Nanobody edits against a bacterial universal stress protein

The target is a bacterial universal stress protein: MKTINKILYATDFSESSLPAGDYALTLAKLAGAEVHVLHVIGEFTDRRKSRIQPESMALLEREVEIQAFKEMEGFCREVFDEEIPYTTEVVMGHPFEEIIKIAQQSAFDLIVVGTHGRTGLERVFVGSTAERLVRRSPVAVLTVRSGA

The starting nanobody, numbered sequentially along its chain, is: EVQLVESGGGLVQPGGSLRLSCAASGFTFSKRFMSWVRQAPGKGLEWIGRIWVRGSTDYNPSLKSLVTISRDNSKNTLYLQMNSLRAEDTATYYCAREPKHPMIRKNPLADIDYWGQGTTVTVSS

A model of the two together, with the target as the first chain:
Amino acid sequence: MKTINKILYATDFSESSLPAGDYALTLAKLAGAEVHVLHVIGEFTDRRKSRIQPESMALLEREVEIQAFKEMEGFCREVFDEEIPYTTEVVMGHPFEEIIKIAQQSAFDLIVVGTHGRTGLERVFVGSTAERLVRRSPVAVLTVRSGA
Amino acid sequence: EVQLVESGGGLVQPGGSLRLSCAASGFTFSKRFMSWVRQAPGKGLEWIGRIWVRGSTDYNPSLKSLVTISRDNSKNTLYLQMNSLRAEDTATYYCAREPKHPMIRKNPLADIDYWGQGTTVTVSS
Repeated sequence: MKTINKILYATDFSESSLPAGDYALTLAKLAGAEVHVLHVIGEFTDRRKSRIQPESMALLEREVEIQAFKEMEGFCREVFDEEIPYTTEVVMGHPFEEIIKIAQQSAFDLIVVGTHGRTGLERVFVGSTAERLVRRSPVAVLTVRSGA
Repeated sequence: EVQLVESGGGLVQPGGSLRLSCAASGFTFSKRFMSWVRQAPGKGLEWIGRIWVRGSTDYNPSLKSLVTISRDNSKNTLYLQMNSLRAEDTATYYCAREPKHPMIRKNPLADIDYWGQGTTVTVSS
């Protein structure tokens, strides 16, 4: 029988990702699992668009990371309300690549994501990160649609 | 008052084994992530690993084969089992409490919110 002990919940802090958070909470309670909440900052991965000086880019990245950790704290309080143990992490990179890397390195049993992100296009069935995870993840993936 | 009291340190011969204990009081131990950290003489702090609320562990990759972290929530006690000890493992070993919801960063020491006094382990003939 498969045991779920560690759940990786990847979120972009959008309202469309909240239903996935609710499922992560529910599954953690049912399975007695612990949750790791991951946010991937992807804005700086396209170096072709950047004309910013290296030292100014470092300052911008640090400020964005600081704000992301603050937003993570508030988001997790809203979603989990101290009901389960969890850890948090903010990384920079490509969302699909970072999610897979972390899921494998720390031996997660389940990845939970929403089907759409912050820029979710209503006319697209599934956002690119969720689609890639469903097709290529070596770790089980639960995708949760927004009811928006 | 939060207290973390380490014990079990002392002199041990190379190749030997040692189990350190950390008695916790003044907080709900069973609800907290905990860590072990060490400092060799003249060296910086080295994070050993973390144990999650429900017993999952994360280890410093360079120490993973040498150590085992465990907890007994009924006794409010954190443990560090060390095997095959070498002279380089001589250090002061600290029990540490992490935040209620640790933020995983490249430097795992950054968010430790309470430190024990430490217990000294000396590996020597």

All structures here are computed, and every effect on binding reflects how a structure prediction model rates the interface, with nothing measured.

The first candidate makes p.Ile104Tyr in CDR3 and is predicted to bind worse than the starting design, which remains the reference. Binder Ile104 lies against target strand residues His36, Thr87 and Glu89, and shares a backbone hydrogen bond with target Thr88. With tyrosine the nanobody cannot be placed reliably, perhaps because the ring is too bulky here.

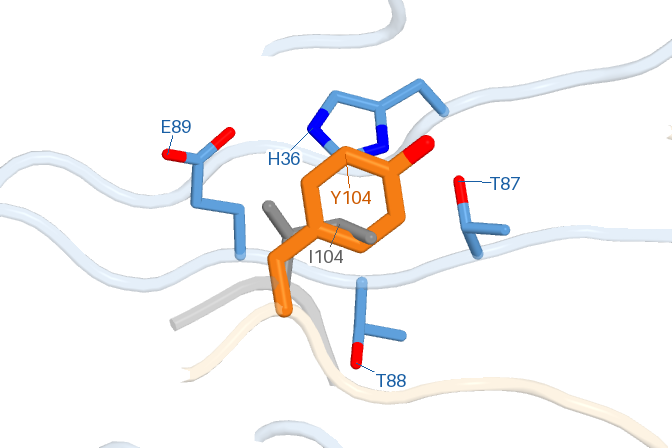
The p.Ile104Tyr edit, with the old side chain gray, the new one orange, and target His36, Thr87, Thr88 and Glu89 blue. Each close-up shows one of several predicted models, with close polar atoms joined by dashes; only those that persist from model to model count as bonds in the text.

The pair p.Val53Pro/p.Lys100Pro is favored by the calculation and becomes the reference. In CDR2, Pro53 keeps valine's contact with target Pro85 but loses its backbone hydrogen bond to target Glu34. Binder residue 100 only grazes target Tyr86 before and after, and binder Arg54 loses a hydrogen bond to the backbone of target Gly32. These contacts do not explain the gain, though either proline might usefully stiffen its loop.

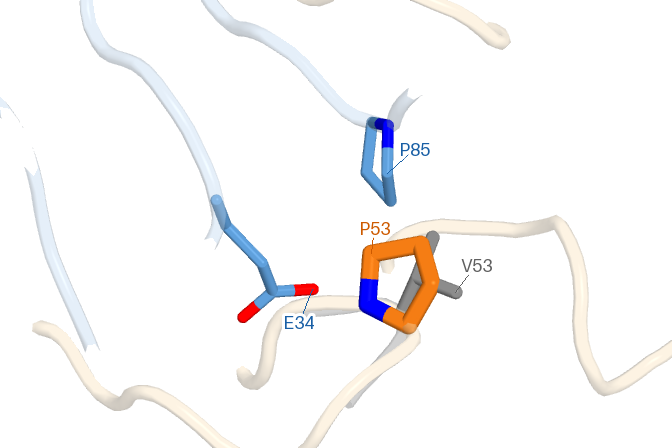
The p.Val53Pro edit beside target Glu34 and Pro85.

With p.Pro102Val/p.Met103Pro, the modelled interaction gets stronger, and both edits join the reference. Binder Pro102 touches target Thr87 and pairs with the backbone of target Thr88. Valine, which has the amide hydrogen that proline lacks, gives up the former contact but bonds to the backbones of both target Tyr86 and Thr88. Binder Pro103 retains methionine's contact with Phe69 on a target helix. Binder Trp52 trades target Lys6, Val35 and His36 for Tyr86, and binder Ile104 adds contact with target Thr88. Longer backbone pairing is a plausible cause, although neither edit is tested alone.

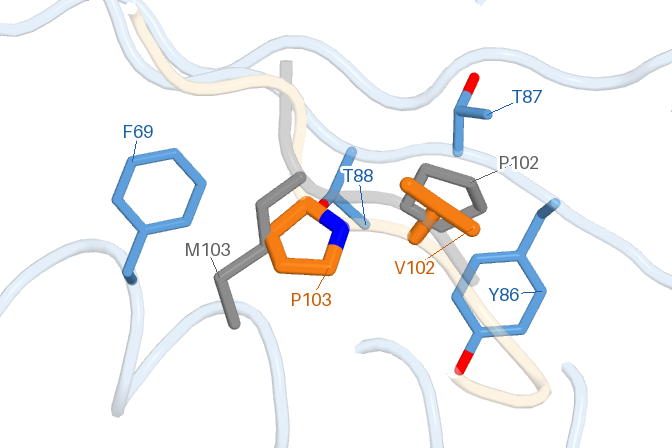
The p.Pro102Val/p.Met103Pro edits with target Phe69, Tyr86, Thr87 and Thr88.

The candidate p.Phe33Tyr/p.Ile104Leu is predicted to be highly damaging and is dropped. In the reference, Phe33 of CDR1 rests against target Pro85, Tyr86 and Thr87, while binder Ile104 covers the adjoining strand surface. Adding a hydroxyl and moving a branch point look conservative, yet together they leave no dependable model of the complex, so the blame cannot be divided.

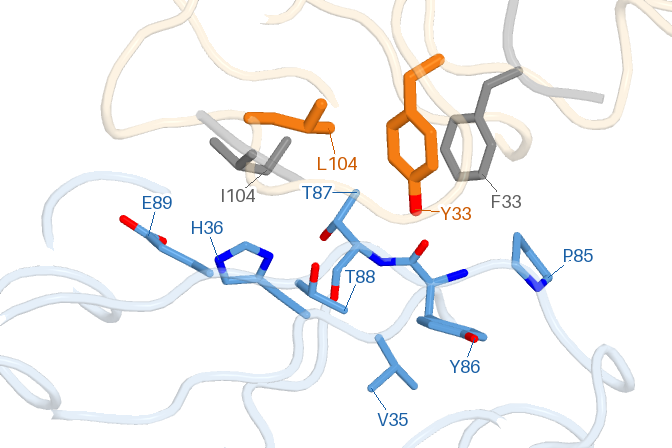
The p.Phe33Tyr/p.Ile104Leu edits with target Val35, His36 and Pro85 through Glu89.

Combining p.Phe33Leu/p.Ser56Arg makes the modelled interaction much weaker, so the reference stands. Of phenylalanine's target partners, Leu33 keeps only Pro85. Binder Arg56 replaces serine's hydrogen bond to target Glu34 with a salt bridge. CDR3 also adjusts: Pro100 gains a backbone bond to target Tyr86, while Ile104 loses its packing against target Thr88. The missing aromatic ring may outweigh the new polar contacts, but the long arginine could carry its own cost.

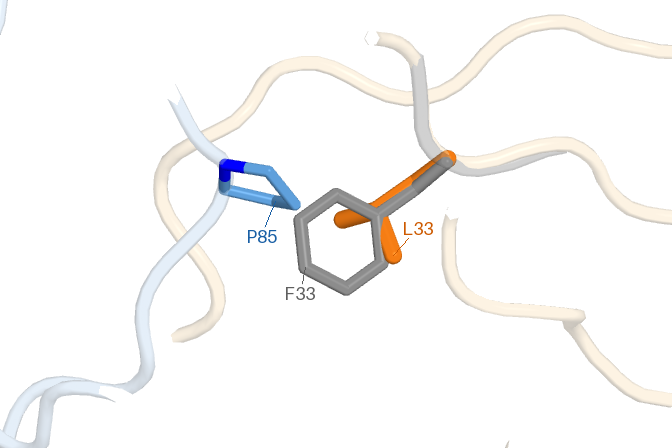
The p.Phe33Leu edit near target Pro85, with the old binder laid onto the new pose.

The edits p.Ile104Leu/p.Arg105Gln are strongly disfavored by the calculation and are not kept. Binder Leu104 preserves the backbone bond and still meets target His36 and Thr87, but no longer nestles against Thr88 or Glu89. Binder Gln105 keeps arginine's contact with target Phe69 and adds target Glu89 and Val90, hydrogen bonding to the latter's backbone. Meanwhile binder Pro103 comes away from target Phe69. The new contacts apparently do not repay the disturbed packing.

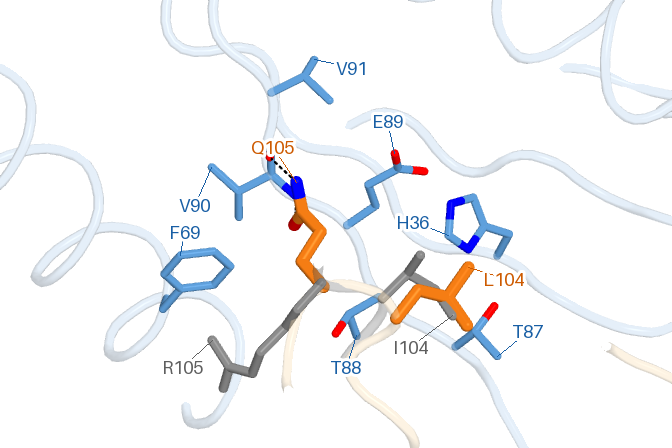
The p.Ile104Leu/p.Arg105Gln edits with target His36, Phe69 and Thr87 through Val91.

A nanobody carrying p.Ser56Asp/p.Arg105His is predicted to bind far worse and is set aside. Binder Asp56 puts a negative charge beside target Glu34, where serine offers a hydrogen bond. Binder His105 loses arginine's hold on target Phe69, and binder Trp52 parts from target Tyr86. Charge repulsion and lost packing could both contribute.

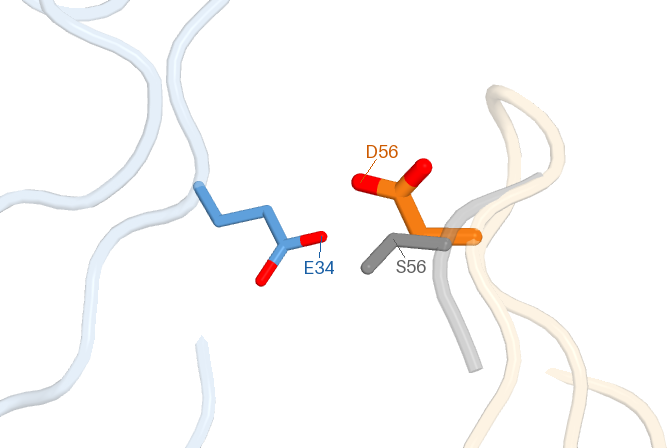
The p.Ser56Asp edit next to target Glu34.

The single edit p.Arg54Gly is predicted to be advantageous and enters the reference. By this stage binder Arg54 touches only target Gly32, and glycine has no persistent partner, so the contacts do not account for the improvement. Glycine may ease the CDR2 turn, or remove a long, flexible side chain that contributes little.

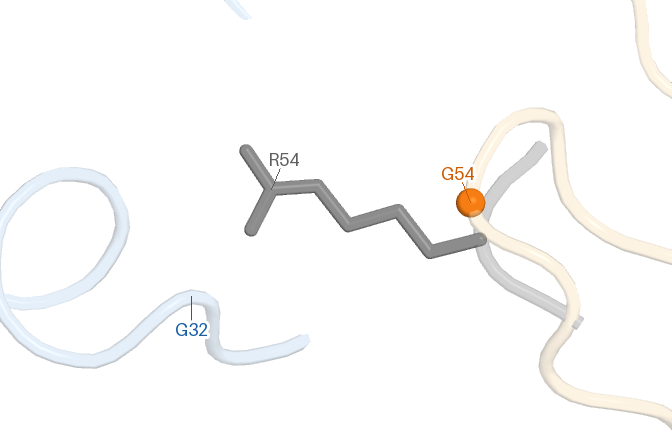
The p.Arg54Gly edit near target Gly32.

For p.His101Ile/p.Ile104Lys, the modelled interaction gets much weaker, and neither edit is retained. Binder Ile101 touches target Tyr86 as histidine does, and binder Val102 gains target Thr87. Binder Lys104 keeps the backbone bond and most of isoleucine's neighbors, but loses packing against target Thr88 and shows no salt bridge to target Glu89. A flexible, charged chain may suit this surface poorly, although the loss of histidine could also matter.

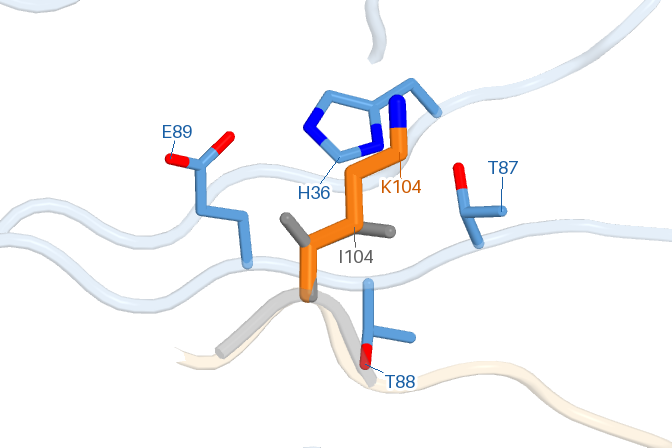
The p.Ile104Lys edit with target His36, Thr87, Thr88 and Glu89.

On its own, p.Pro53Leu is predicted to be severely deleterious, so proline stays. Binder Pro53 sits against target Pro85, whereas the leucine variant has no trustworthy docking arrangement. Since valine also makes this contact in the starting design, the site may need a compact residue, with proline's rigidity a possible bonus.

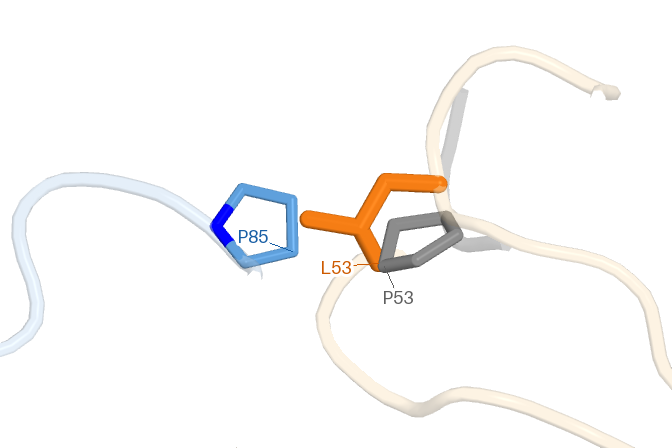
The p.Pro53Leu edit by target Pro85, with the variant laid onto the earlier design's pose.

The edit p.Ser56Ala is predicted to be roughly neutral, and the reference keeps serine. Alanine exchanges the hydrogen bond to target Glu34 for simple contact with the same residue. This suggests that the hydroxyl is dispensable and that being small and uncharged may matter more.

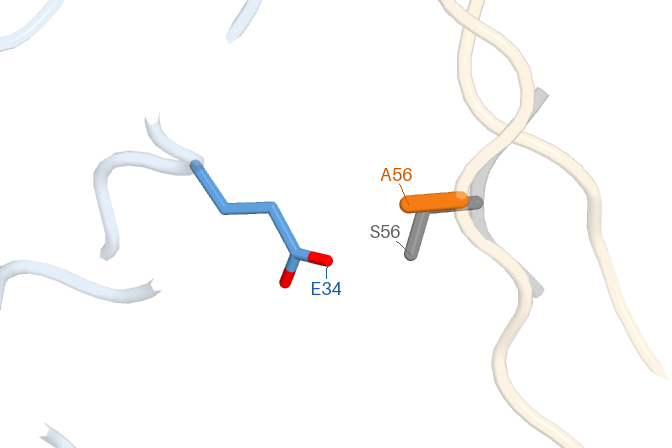
The p.Ser56Ala edit beside target Glu34.

With p.Arg105Ser, the nanobody is predicted to bind much worse, and arginine is retained. Binder Arg105 lies against target Phe69, while serine makes no lasting contact. Arginine's long chain and flat, charged tip both suit an aromatic ring, and serine is probably too short to reach it. Because this edit comes alone, the loss can be assigned to position 105.

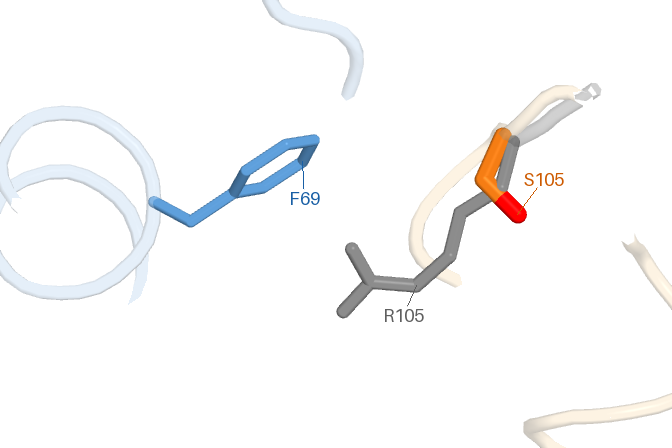
The p.Arg105Ser edit with target Phe69.

The combination p.Val102Ile/p.Ile104Met is heavily disfavored by the calculation and is discarded. Binder Ile102 maintains valine's backbone bonds and adds contact with target Thr87. Binder Met104 holds on to target Thr87 and Thr88 but loses His36 and Glu89. With the backbone pairing intact, narrower coverage by methionine is a reasonable suspect, though extra bulk at binder position 102 cannot be excluded.

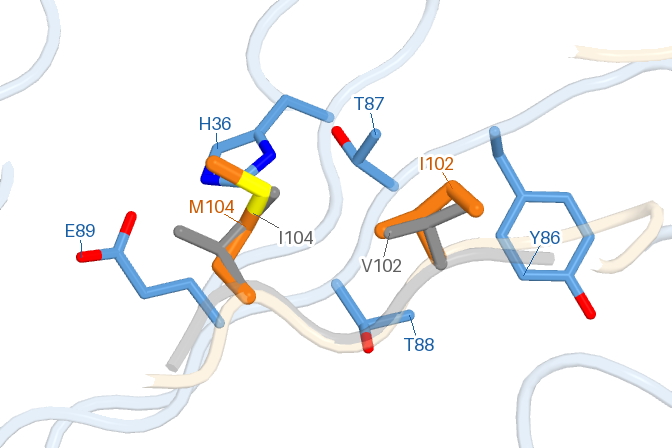
The p.Val102Ile/p.Ile104Met edits with target His36 and Tyr86 through Glu89.

Introducing p.Phe33Tyr/p.Pro103Leu is predicted to be very damaging, leaving the reference unchanged. There, binder Phe33 meets target Pro85 and Thr87, and binder Pro103 meets target Phe69. The variant's placement is too uncertain to read contacts from. An awkwardly buried hydroxyl or a looser CDR3 might be responsible.

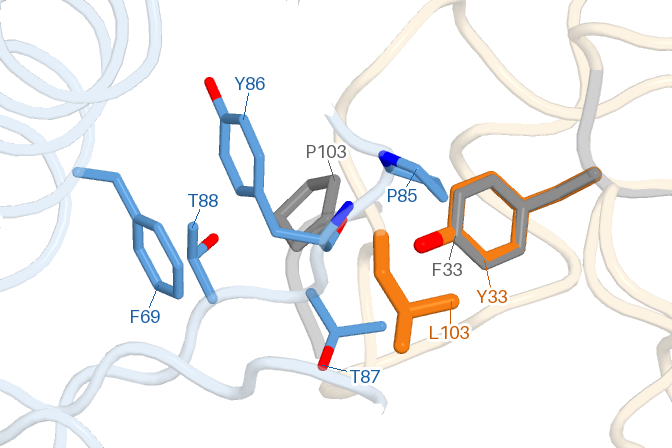
The p.Phe33Tyr/p.Pro103Leu edits with target Phe69 and Pro85 through Thr88, the variant laid onto the earlier design's pose.

The modelled interaction gets weaker with p.His101Trp, so histidine remains. Tryptophan preserves histidine's contact with target Tyr86 and also reaches target Glu73. That does not explain the decline, but the larger ring may be harder to accommodate beside the paired backbones.

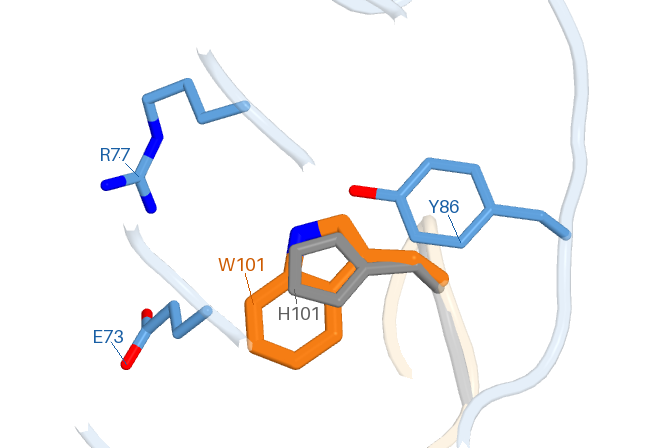
The p.His101Trp edit with target Glu73, Arg77 and Tyr86.

The candidate p.Phe33Tyr/p.Arg105Leu is predicted to bind far worse and is not adopted. It alters both the binder ring that meets target Pro85 and Thr87 and the arginine that meets target Phe69, and no convincing complex emerges. Every candidate with binder Tyr33 behaves this way, which casts suspicion on the hydroxyl. However, tyrosine is never tested alone, and replacing binder Arg105 can be costly by itself.

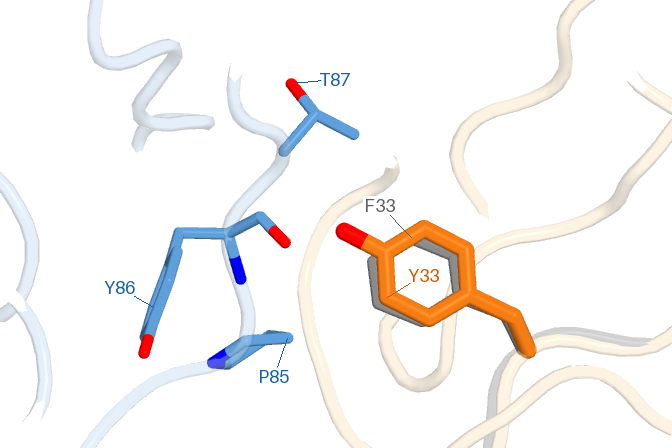
The p.Phe33Tyr edit with target Pro85, Tyr86 and Thr87, the variant laid onto the earlier design's pose.

Making p.Phe33Leu/p.Trp52Gln is predicted to be strongly deleterious, and the reference holds. Binder Trp52 spans target Glu34, Pro85, Tyr86 and Thr87, sharing part of that patch with binder Phe33. Without these rings the nanobody finds no reliable position, plausibly because leucine and glutamine cannot supply the same broad, flat surface.

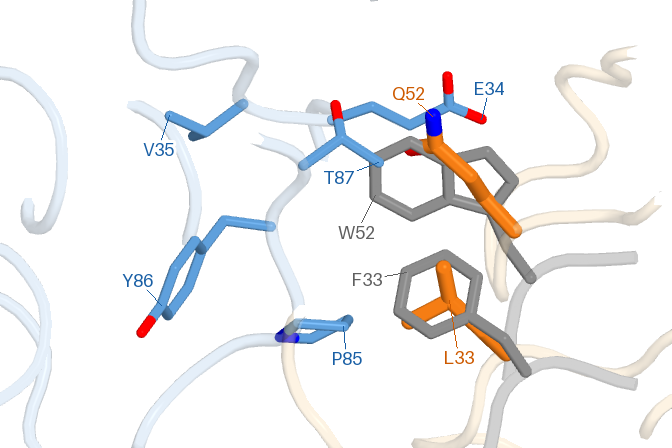
The p.Phe33Leu/p.Trp52Gln edits with target Glu34, Val35, Pro85, Tyr86 and Thr87.

The best design overall carries p.Val53Pro/p.Arg54Gly/p.Lys100Pro/p.Pro102Val/p.Met103Pro. It has a confidently modelled interface and is predicted to bind far better than the start.

Its sequence is: EVQLVESGGGLVQPGGSLRLSCAASGFTFSKRFMSWVRQAPGKGLEWIGRIWPGGSTDYNPSLKSLVTISRDNSKNTLYLQMNSLRAEDTATYYCAREPPHVPIRKNPLADIDYWGQGTTVTVSS

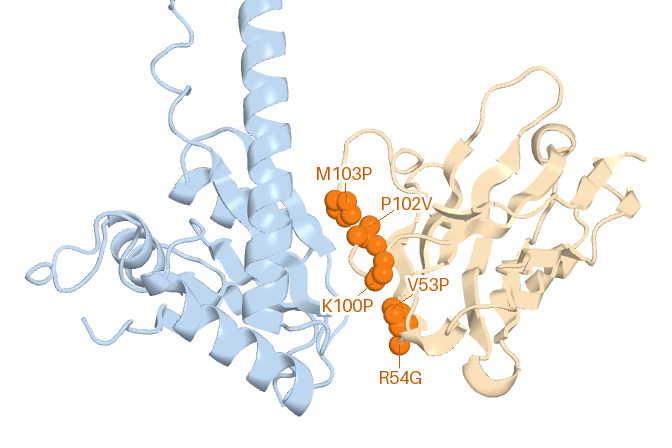
The whole final complex, with the target pale blue, the binder pale orange, and side chains that differ from the start as orange spheres.

Against this target, the predictions favor a CDR3 whose backbone pairs with target Tyr86 and Thr88 through binder Val102 and Ile104. Isoleucine at 104 also covers target His36, Thr87 and Glu89, and every candidate replacing it fares worse, although only tyrosine is tested alone. Binder Pro103 and the long Arg105 engage target Phe69, while histidine is preferred to tryptophan at binder position 101, beside target Tyr86.

Around target Pro85 and Thr87, the predictions favor the binder's aromatic Phe33 and Trp52 with a compact Pro53. Binder Gly54 helps without a lasting contact, and binder Pro100 is carried along with its own contribution unresolved. Facing target Glu34, a small, uncharged serine or alanine suits binder position 56. The things to avoid appear to be losing either aromatic ring, adding a hydroxyl at binder position 33, bulk at 53 or 101, charge at 56, reshaping 104 and shortening 105, bearing in mind that several of these warnings rest on paired edits.